Biochemist: Which surface does this antibody Fv cover on its target, a thioredoxin family protein from Domibacillus?

The target sequence is: MKTVESILEYTAKPKSALYVYTSMCGTCQVAGKMLDVVEAMNTDVPLQRININYYEEIAHRFEIESVPCLLLFEQSVLKKKIYAFQSVPYIYEEIRSL

The starting Fv is: VH: DVQLQESGPSLVKPSQTLSLTCSVTGDSVANDIWSWIRKFPGNRLEYMGFVFSPDYAFYNPSLKSRISITRDTSKNQYYLDLNSVTTEDTATYYCANGVLEYWGQGTLVTVSA VL: DIVLTQSPATLSVTPGNSVSLSCRASQSVSNAVHWYQQKSHESPRLLIKYASTLLSGIPSRFSGSGSGTDFTLSINSVETEDFGMYFCQQSYNDLFTFGGGTKLEIK

Computed backbone of the complex, before any changes:
């Protein structure tokens, strides 16, 4: 994904997860590793990652207050914003139960 | 409808390895995160760890040198191995999924000479 | 480790009365506290997840509240089937921990 339009097209899928991070963010590195683990599991929900520094319009549109942030969509509707990633079992269950 | 059932010995001698099996029905072992929990005499619950892929498991640091949790997707089972047991490992052992919603019935394991 | 302290250790109640069970965490755990009931010779049964979400099939007389360090399980109009052990559990990190439990018994 390289444009705001392509990101919005992605969120129009039946179900999608969008991970929002920034460079030089220690908590984002931890959250990203948790998502690497979740991606190794078989879920029916696609996951994409964006560096918010290149997509300020996305931050405004979804009212993203901080990073790391995981956004869960159903057919363009934002269903959940997750800032506290808690544990691997938590994130896995949130994604797969979307 | 996910169901879990523990199986294995009810008596293990000190210094041996405690080996338990959890049989899973209603879902594939490959599709979830799978946990072991134990309950000591006196009602204290201890989380032992989870497994979710051949390369990834989490273990309670208090057990880290003695514990292994593995899975076999072809048998739809996952396993607990606890090495070098003592009488302090006497407990009821439960298998459960990753968010601890589905539990097996539990199996009492006594460690005694 | 995140320590969960449950109080009281034992709570005696006459059926029909209401009770509250306390769980306190040694550090903030956001909403990541869950409540279980365990009756004799049974496995734990999840009642409440993420502080306040009642699981399907659990009677509406059960409710949960709290965030951060202080959490409460409430049972409105206790029924005889409610007696047993209650545990809280945190999932704020991968090392899940449990409280020591509260025994709910008939007065």
């Amino acid at each position: 994904m390289k444009t705001v339009e392509s990101i919005l097209e992605y969120t129009a899928k039946p179900k999608s997860a969008l991970y929002v991070y920034t460079s030089m963010c220690g908590t984002c590195q931890v959250a990203g590793k948790m998502l690497d683990v979740v991606e190794a599991m078989n879920t029916d929900v696609p996951l994409q990652r964006i560096n918010i520094n290149y997509y300020e319009e996305i931050a405004h549109r979804f009212e993203i207050e901080s990073v790391p942030c995981l956004l869960l969509f159903e057919q363009s509707v934002l269903k959940k914003k997750i800032y506290a990633f808690q544990s691997v079992p938590y994130i896995y269950e949130e994604i797969r139960s979307l | 409808d996910v169901q879990l059932q523990e199986s294995g010995p009810s008596l293990v001698k000190p210094s041996q390895t405690l080996s338990l099996t959890c049989s899973v029905t209603g879902d594939s072992v490959a599709n979830d995160i799978w946990s072991w929990i134990r309950k000591f005499p006196g009602n204290r619950l201890e989380y032992m760890g989870f497994v979710f892929s051949p390369d990834y498991a989490f273990y309670n640091p208090s057990l880290k040198s003695r514990i292994s949790i593995t899975r076999d997707t072809s048998k739809n089972q996952y396993y607990l191995d606890l090495n070098s047991v003592t009488t302090e490992d006497t407990a009821t052992y439960y298998c459960a999924n990753g968010v601890l919603e589905y539990w097996g019935q539990g199996t009492l394991v006594t460690v005694s000479a | 480790d995140i320590v969960l302290t449950q109080s009281p250790a034992t709570l005696s109640v006459t059926p029909g009365n209401s009770v509250s069970l306390s769980c306190r965490a040694s550090q903030s755990v956001s909403n990541a506290v869950h409540w279980y009931q365990q009756k004799s010779h049974e496995s734990p049964r999840l009642l409440i997840k993420y502080a306040s979400t009642l699981l399907s099939g659990i009677p509406s007389r059960f409710s949960g509240s709290g965030s951060g360090t202080d959490f409460t399980l409430s049972i409105n109009s206790v029924e005889t089937e409610d007696f047993g052990m209650y545990f809280c559990q945190q999932s704020y990190n991968d090392l899940f921990t449990f409280g020591g439990g509260t025994k709910l018994e008939i007065k």

Structural biologist: It covers a mostly helical patch. Target V37, M41, V88, P89, Y90 and Y92 offer nonpolar and aromatic surface, alongside the polar loop residues Q86 and S87 and the charged E93 and R96. All the structures and binding effects here are computed predictions, not measurements. Numbering runs sequentially along each chain, without an antibody scheme.

Biochemist: What does heavy-chain I33F do to complex formation?

Structural biologist: Complex formation is predicted to be disfavoured. In the parent, meaning the best design so far, heavy-chain I33 in CDR-H1 nestles against target M41, V88, P89 and Y92. With phenylalanine there is no reliable binding arrangement, so I can only infer that the larger, rigid ring fits that spot poorly.

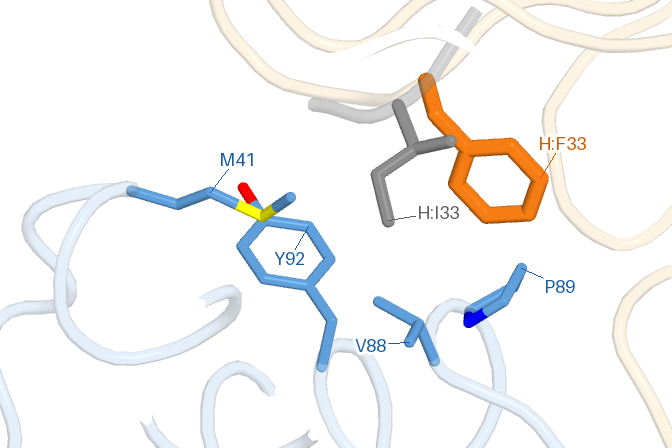
Heavy-chain I33F is shown with target M41, V88, P89 and Y92, with the old side chain gray, the new one orange and target residues blue. Only one of the repeated predictions is pictured each time, with dashes for its possible hydrogen bonds; some don't hold up in repeat predictions, and the text doesn't count them.

Biochemist: Could heavy-chain V99H with light-chain A32N weaken the interaction?

Structural biologist: Yes, it is predicted to weaken it greatly. Heavy-chain V99 in CDR-H3 rests on target P89 and E93, while light-chain A32 in CDR-L1 grazes target Q86. Both replacements add bulk and polarity, but this design cannot be placed with confidence, and neither substitution can be blamed alone.

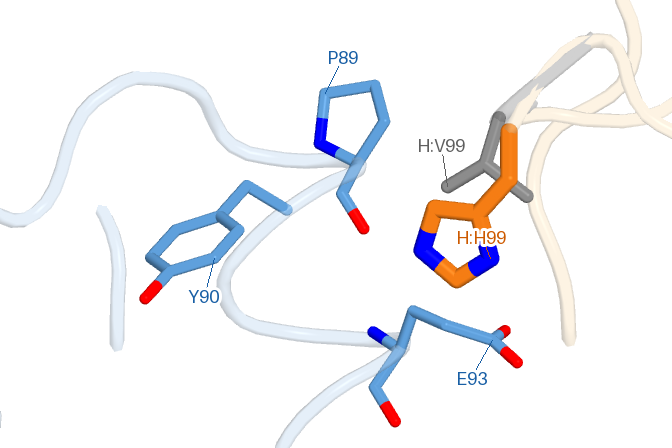
Heavy-chain V99H is laid onto the parent's pose beside target P89, Y90 and E93.

Biochemist: Is the effect of heavy-chain G98E on affinity positive, negative or null?

Structural biologist: Strongly negative, by prediction. This CDR-H3 glycine just reaches target P89, and the binding mode becomes uncertain with glutamate. Putting a long, charged side chain beside a nonpolar proline may cost both space and hydration.

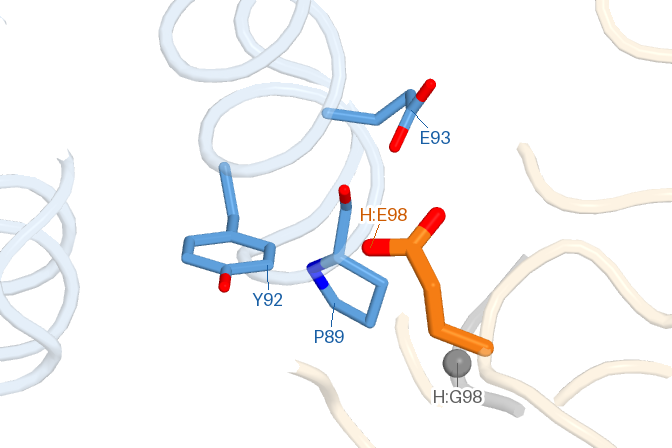
Heavy-chain G98E is shown with target P89, Y92 and E93.

Biochemist: What do you expect of light-chain D94E for complex formation?

Structural biologist: It is predicted to be strongly disfavoured. Light-chain D94 in CDR-L3 lies against target V88 and hydrogen-bonds to its backbone. Glutamate keeps the charge, yet yields no dependable pose. A backbone partner has little freedom to adjust, so one extra methylene may spoil the geometry.

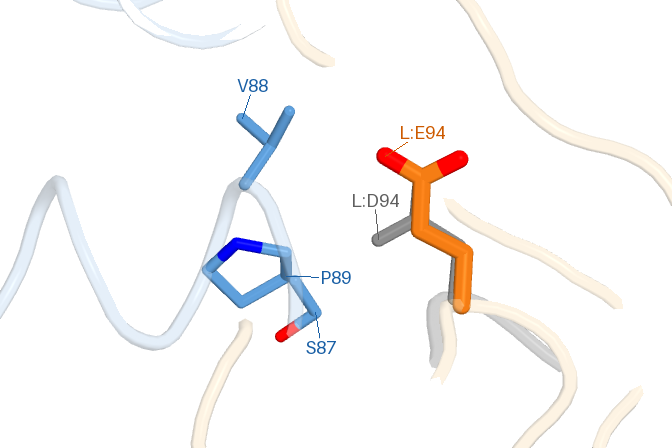
Light-chain D94E is shown with target S87, V88 and P89.

Biochemist: Could light-chain Y92N weaken the interaction?

Structural biologist: Unlikely; it is predicted to strengthen it, and this design becomes the parent. The CDR-L3 tyrosine only brushes target Q86 and S87, and the asparagine brushes Q86 alone. Those contacts don't explain the gain, though they suggest the large ring contributes little there.

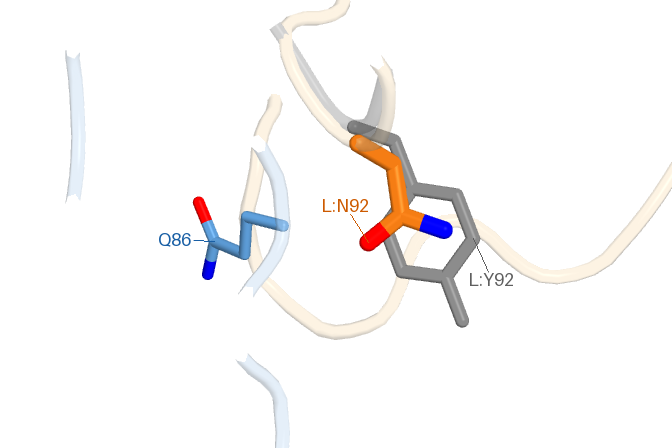
Light-chain Y92N is shown beside target Q86.

Biochemist: On that new parent, is light-chain S91R positive, negative or null for affinity?

Structural biologist: Negative, as modelled. Serine and arginine at this CDR-L3 position both make only marginal contact with target Q86 and S87. Elsewhere, light-chain F96 gains packing on target S87, but heavy-chain I33 and F50 lose theirs on target V88, as does heavy-chain V99 on target P89. Accommodating arginine may ease the heavy chain off the nonpolar patch.

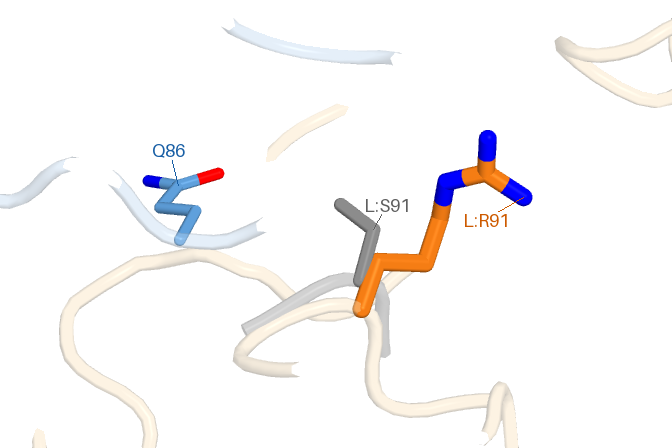
Light-chain S91R is shown beside target Q86.

Biochemist: How does light-chain N93G affect complex formation?

Structural biologist: It is computed to be heavily disfavoured, with no trustworthy pose. This CDR-L3 asparagine only skims target Q86 and S87, which hardly accounts for so large a loss. Glycine may loosen the loop that positions neighbouring light-chain D94.

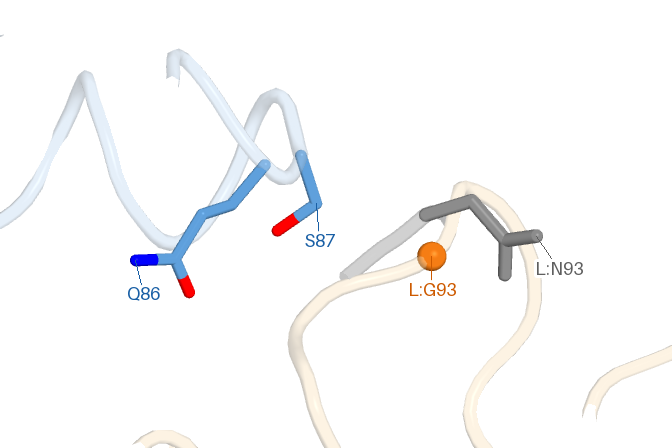
Light-chain N93G is shown with target Q86 and S87.

Biochemist: Could light-chain D94G weaken binding?

Structural biologist: Yes, predicted binding is far weaker, and the pose is uncertain. Glycine removes the side chain that lies against target V88, including the carboxylate that can accept a backbone hydrogen bond. Together with the glutamate result, this suggests that both the polar group and its reach matter.

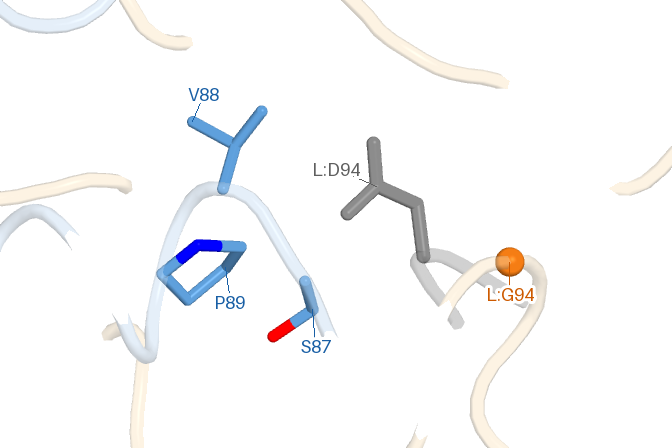
Light-chain D94G is laid onto the parent's pose beside target S87, V88 and P89.

Biochemist: Which way, if any, does light-chain A32R move affinity?

Structural biologist: Sharply down, in the prediction. In the current parent this alanine packs against target Q86, whereas the arginine design has no convincing placement. The site probably suits a small residue, which also fits the earlier design containing light-chain A32N.

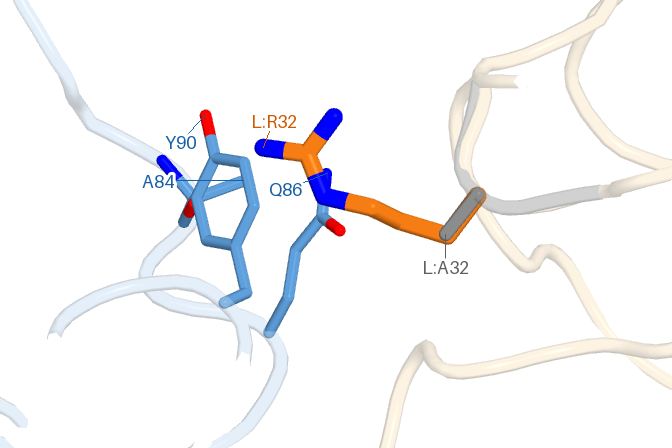
Light-chain A32R is laid onto the parent's pose beside target A84, Q86 and Y90.

Biochemist: What is the outcome of heavy-chain I33R for complex formation?

Structural biologist: It is predicted to be disfavoured. The isoleucine touches target V88, P89 and Y92; arginine keeps P89 and hydrogen-bonds to target S87 as the pose shifts. Heavy-chain F52 and P54 gain packing, but heavy-chain N31 loses its backbone hydrogen bonds to target Y92 and R96. As with phenylalanine, a larger residue seems a poor replacement for isoleucine's compact fit.

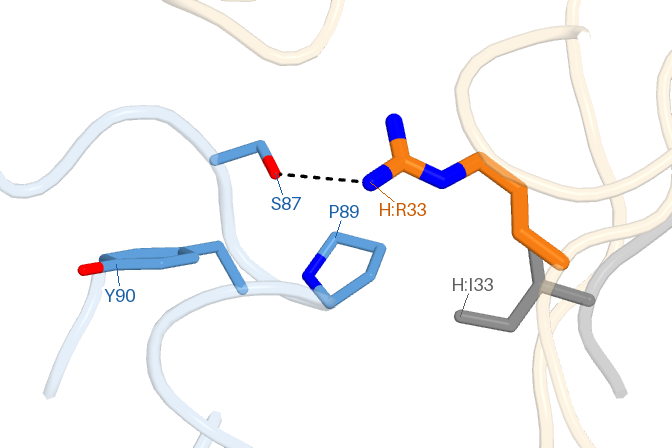
Heavy-chain I33R is shown with target S87, P89 and Y90, with the parent laid onto the new pose.

Biochemist: Might light-chain D94F weaken the interaction?

Structural biologist: Yes, a large loss is predicted, with no reliable pose. A hydrophobic ring might seem suited to target V88, but it cannot replace aspartate's hydrogen bond to that backbone. Glutamate, glycine and phenylalanine all point toward a need for a short hydrogen-bond acceptor.

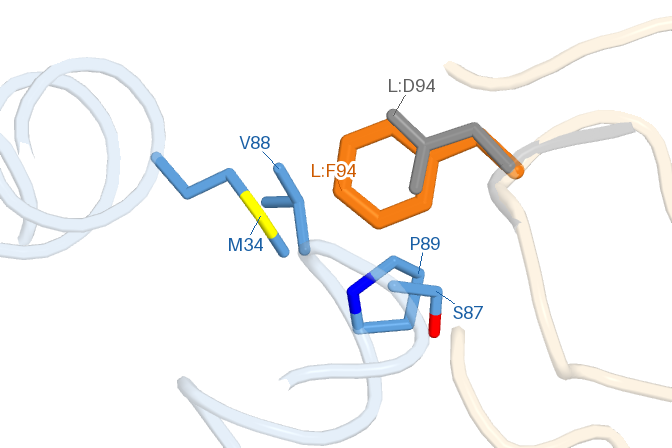
Light-chain D94F is laid onto the parent's pose beside target M34, S87, V88 and P89.

Biochemist: Is heavy-chain Y56K with light-chain F96W positive, negative or null?

Structural biologist: Strongly negative for predicted affinity. Heavy-chain Y56 in CDR-H2 leans on target V37, and light-chain F96 in CDR-L3 on target P89. Lysine brings charge to a nonpolar contact, and tryptophan may crowd the proline. The new arrangement is uncertain, and either substitution could be responsible.

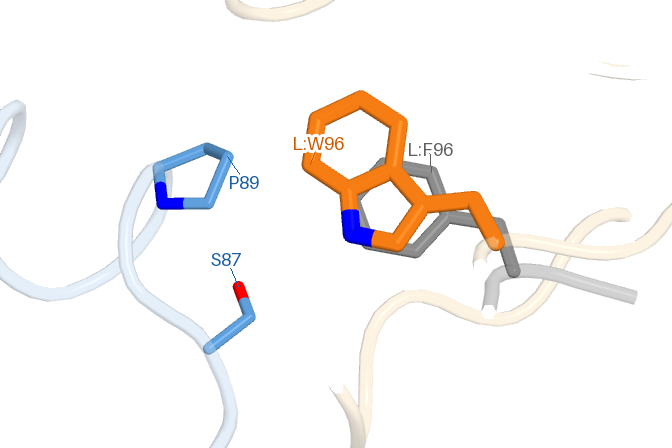
Light-chain F96W is shown with target S87 and P89.

Biochemist: What do you predict for complex formation with heavy-chain D32N/A57T?

Structural biologist: It is expected to be favoured, and both substitutions join the parent. Heavy-chain D32 in CDR-H1 forms a salt bridge with target R96 but sits near the like-charged target E93. The neutral asparagine lightly touches target M41, Y92 and R96, and heavy-chain Y56 gains packing on target V88. Relieving repulsion may outweigh losing the salt bridge. Heavy-chain position 57 in CDR-H2 makes no consistent target contact either way, but an indirect contribution remains possible.

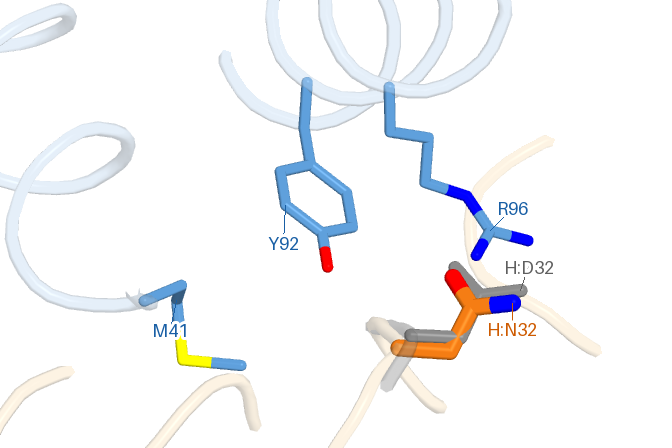
Heavy-chain D32N is shown with target M41, Y92 and R96.

Biochemist: Could light-chain N31D/S91R weaken the interaction?

Structural biologist: Yes, severely, according to the prediction. Light-chain residue 31 in CDR-L1 hydrogen-bonds to target Q86 before and after, while the arginine grazes target Q86, S87 and P89. Heavy-chain I33 again loses target V88, and heavy-chain V99 loses target P89. That echoes S91R alone, but the parent differs, so the share due to N31D is unclear.

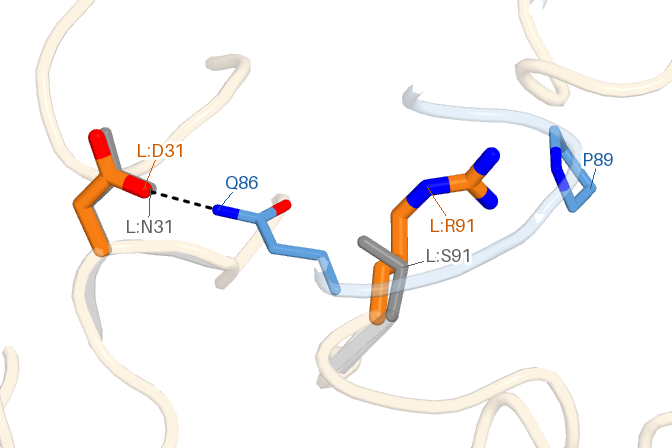
Light-chain N31D/S91R is shown with target Q86 and P89.

Biochemist: Is the effect of light-chain S91G positive, negative or null?

Structural biologist: Positive for computed affinity, so it is carried forward. Glycine keeps serine's faint contact with target Q86 and S87, while heavy-chain D27 in CDR-H1 regains a salt bridge to target R96 seen in the starting design. Given the arginine results, less bulk here may let the Fv settle better.

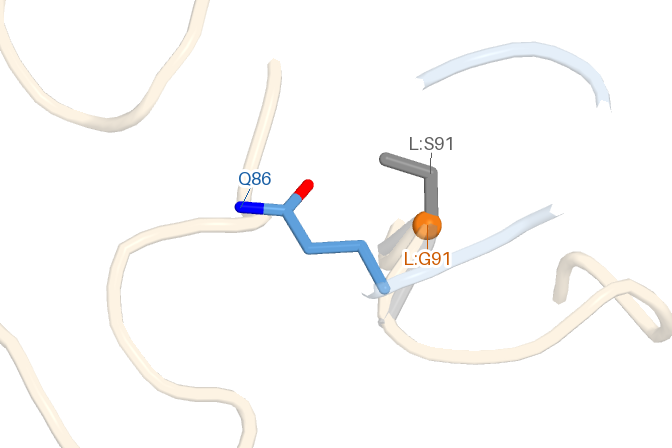
Light-chain S91G is shown beside target Q86.

Biochemist: How does complex formation respond to heavy-chain F52S?

Structural biologist: It is predicted to be favoured, making this the parent. The CDR-H2 phenylalanine contacts target V37, V38, M41, V88 and Y92, and serine keeps only M41. However, heavy-chain N32, I33 and P54 gain packing on target Y92, M41 and A40, respectively. The heavy-chain D27 salt bridge and heavy-chain N31 backbone hydrogen bonds are lost. I infer that the ring, despite its many contacts, keeps its neighbours from seating closely.

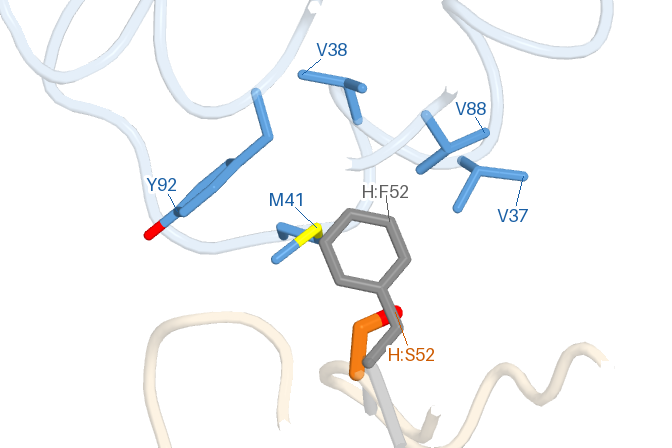
Heavy-chain F52S is shown with target V37, V38, M41, V88 and Y92.

Biochemist: Could heavy-chain P54I weaken binding?

Structural biologist: Unlikely; predicted binding stays similar, and the parent is retained. This CDR-H2 proline rests on target A40, and isoleucine reaches both A40 and M41. Either nonpolar residue seems acceptable, with no evident reward for the added contact.

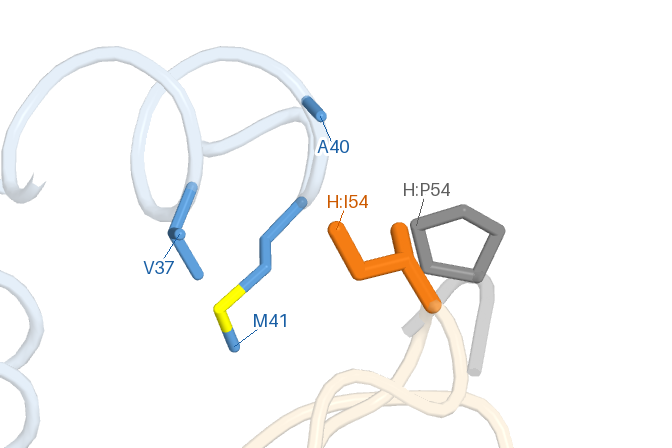
Heavy-chain P54I is shown with target V37, A40 and M41.

Biochemist: Is light-chain Y50L positive, negative or null for affinity?

Structural biologist: Strongly negative, as modelled. Both residues at this CDR-L2 position pack against target Y90. With leucine, though, light-chain N93 loses a backbone-to-backbone hydrogen bond with target Q86, and light-chain D94 and F96 lose their packing on target S87. The broad tyrosine ring may hold the light chain where CDR-L3 can engage.

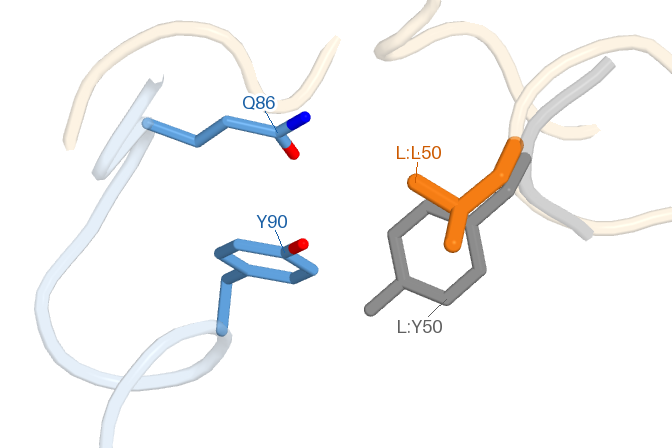
Light-chain Y50L is shown with target Q86 and Y90.

Biochemist: Which design comes out best overall?

Structural biologist: The one combining heavy-chain D32N/F52S/A57T with light-chain S91G/Y92N. Its predicted binding is far better than that of the starting Fv, and its interface is modelled with confidence.

Its sequence is: VH: DVQLQESGPSLVKPSQTLSLTCSVTGDSVANNIWSWIRKFPGNRLEYMGFVSSPDYTFYNPSLKSRISITRDTSKNQYYLDLNSVTTEDTATYYCANGVLEYWGQGTLVTVSA VL: DIVLTQSPATLSVTPGNSVSLSCRASQSVSNAVHWYQQKSHESPRLLIKYASTLLSGIPSRFSGSGSGTDFTLSINSVETEDFGMYFCQQGNNDLFTFGGGTKLEIK

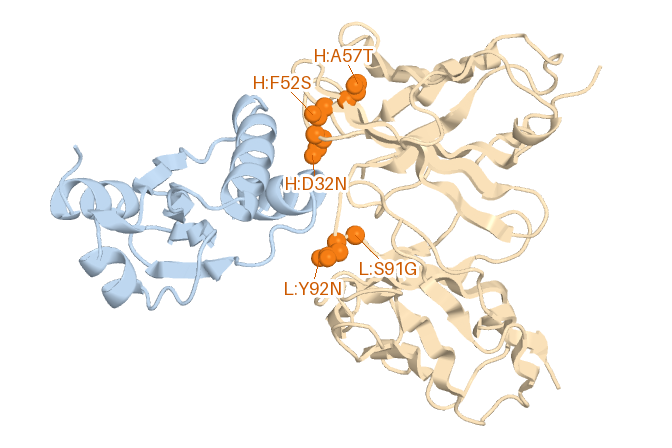
The whole final complex shows the target in pale blue and the binder in pale orange, with side chains that differ from the start as orange spheres.

Biochemist: So what does this target want from a binder?

Structural biologist: The predictions favour well-fitted nonpolar side chains around target V88 and P89: compact, branched heavy-chain I33 and V99, with the rings of heavy-chain F50 and light-chain F96. They favour a tyrosine, light-chain Y50, against target Y90. Along target Q86 to V88 they favour precise hydrogen bonding, from light-chain N31, the backbone of light-chain N93 and the short, acidic light-chain D94.

Around those anchors they prefer small residues at light-chain 32 and 91 and heavy-chain 52, asparagine over tyrosine at light-chain 92, and possibly a neutral heavy-chain 32 near target E93. They argue against long, charged side chains at heavy-chain 33 and 98 or light-chain 32 and 91, against glycine at light-chain 93, and against replacing light-chain D94, even with glutamate.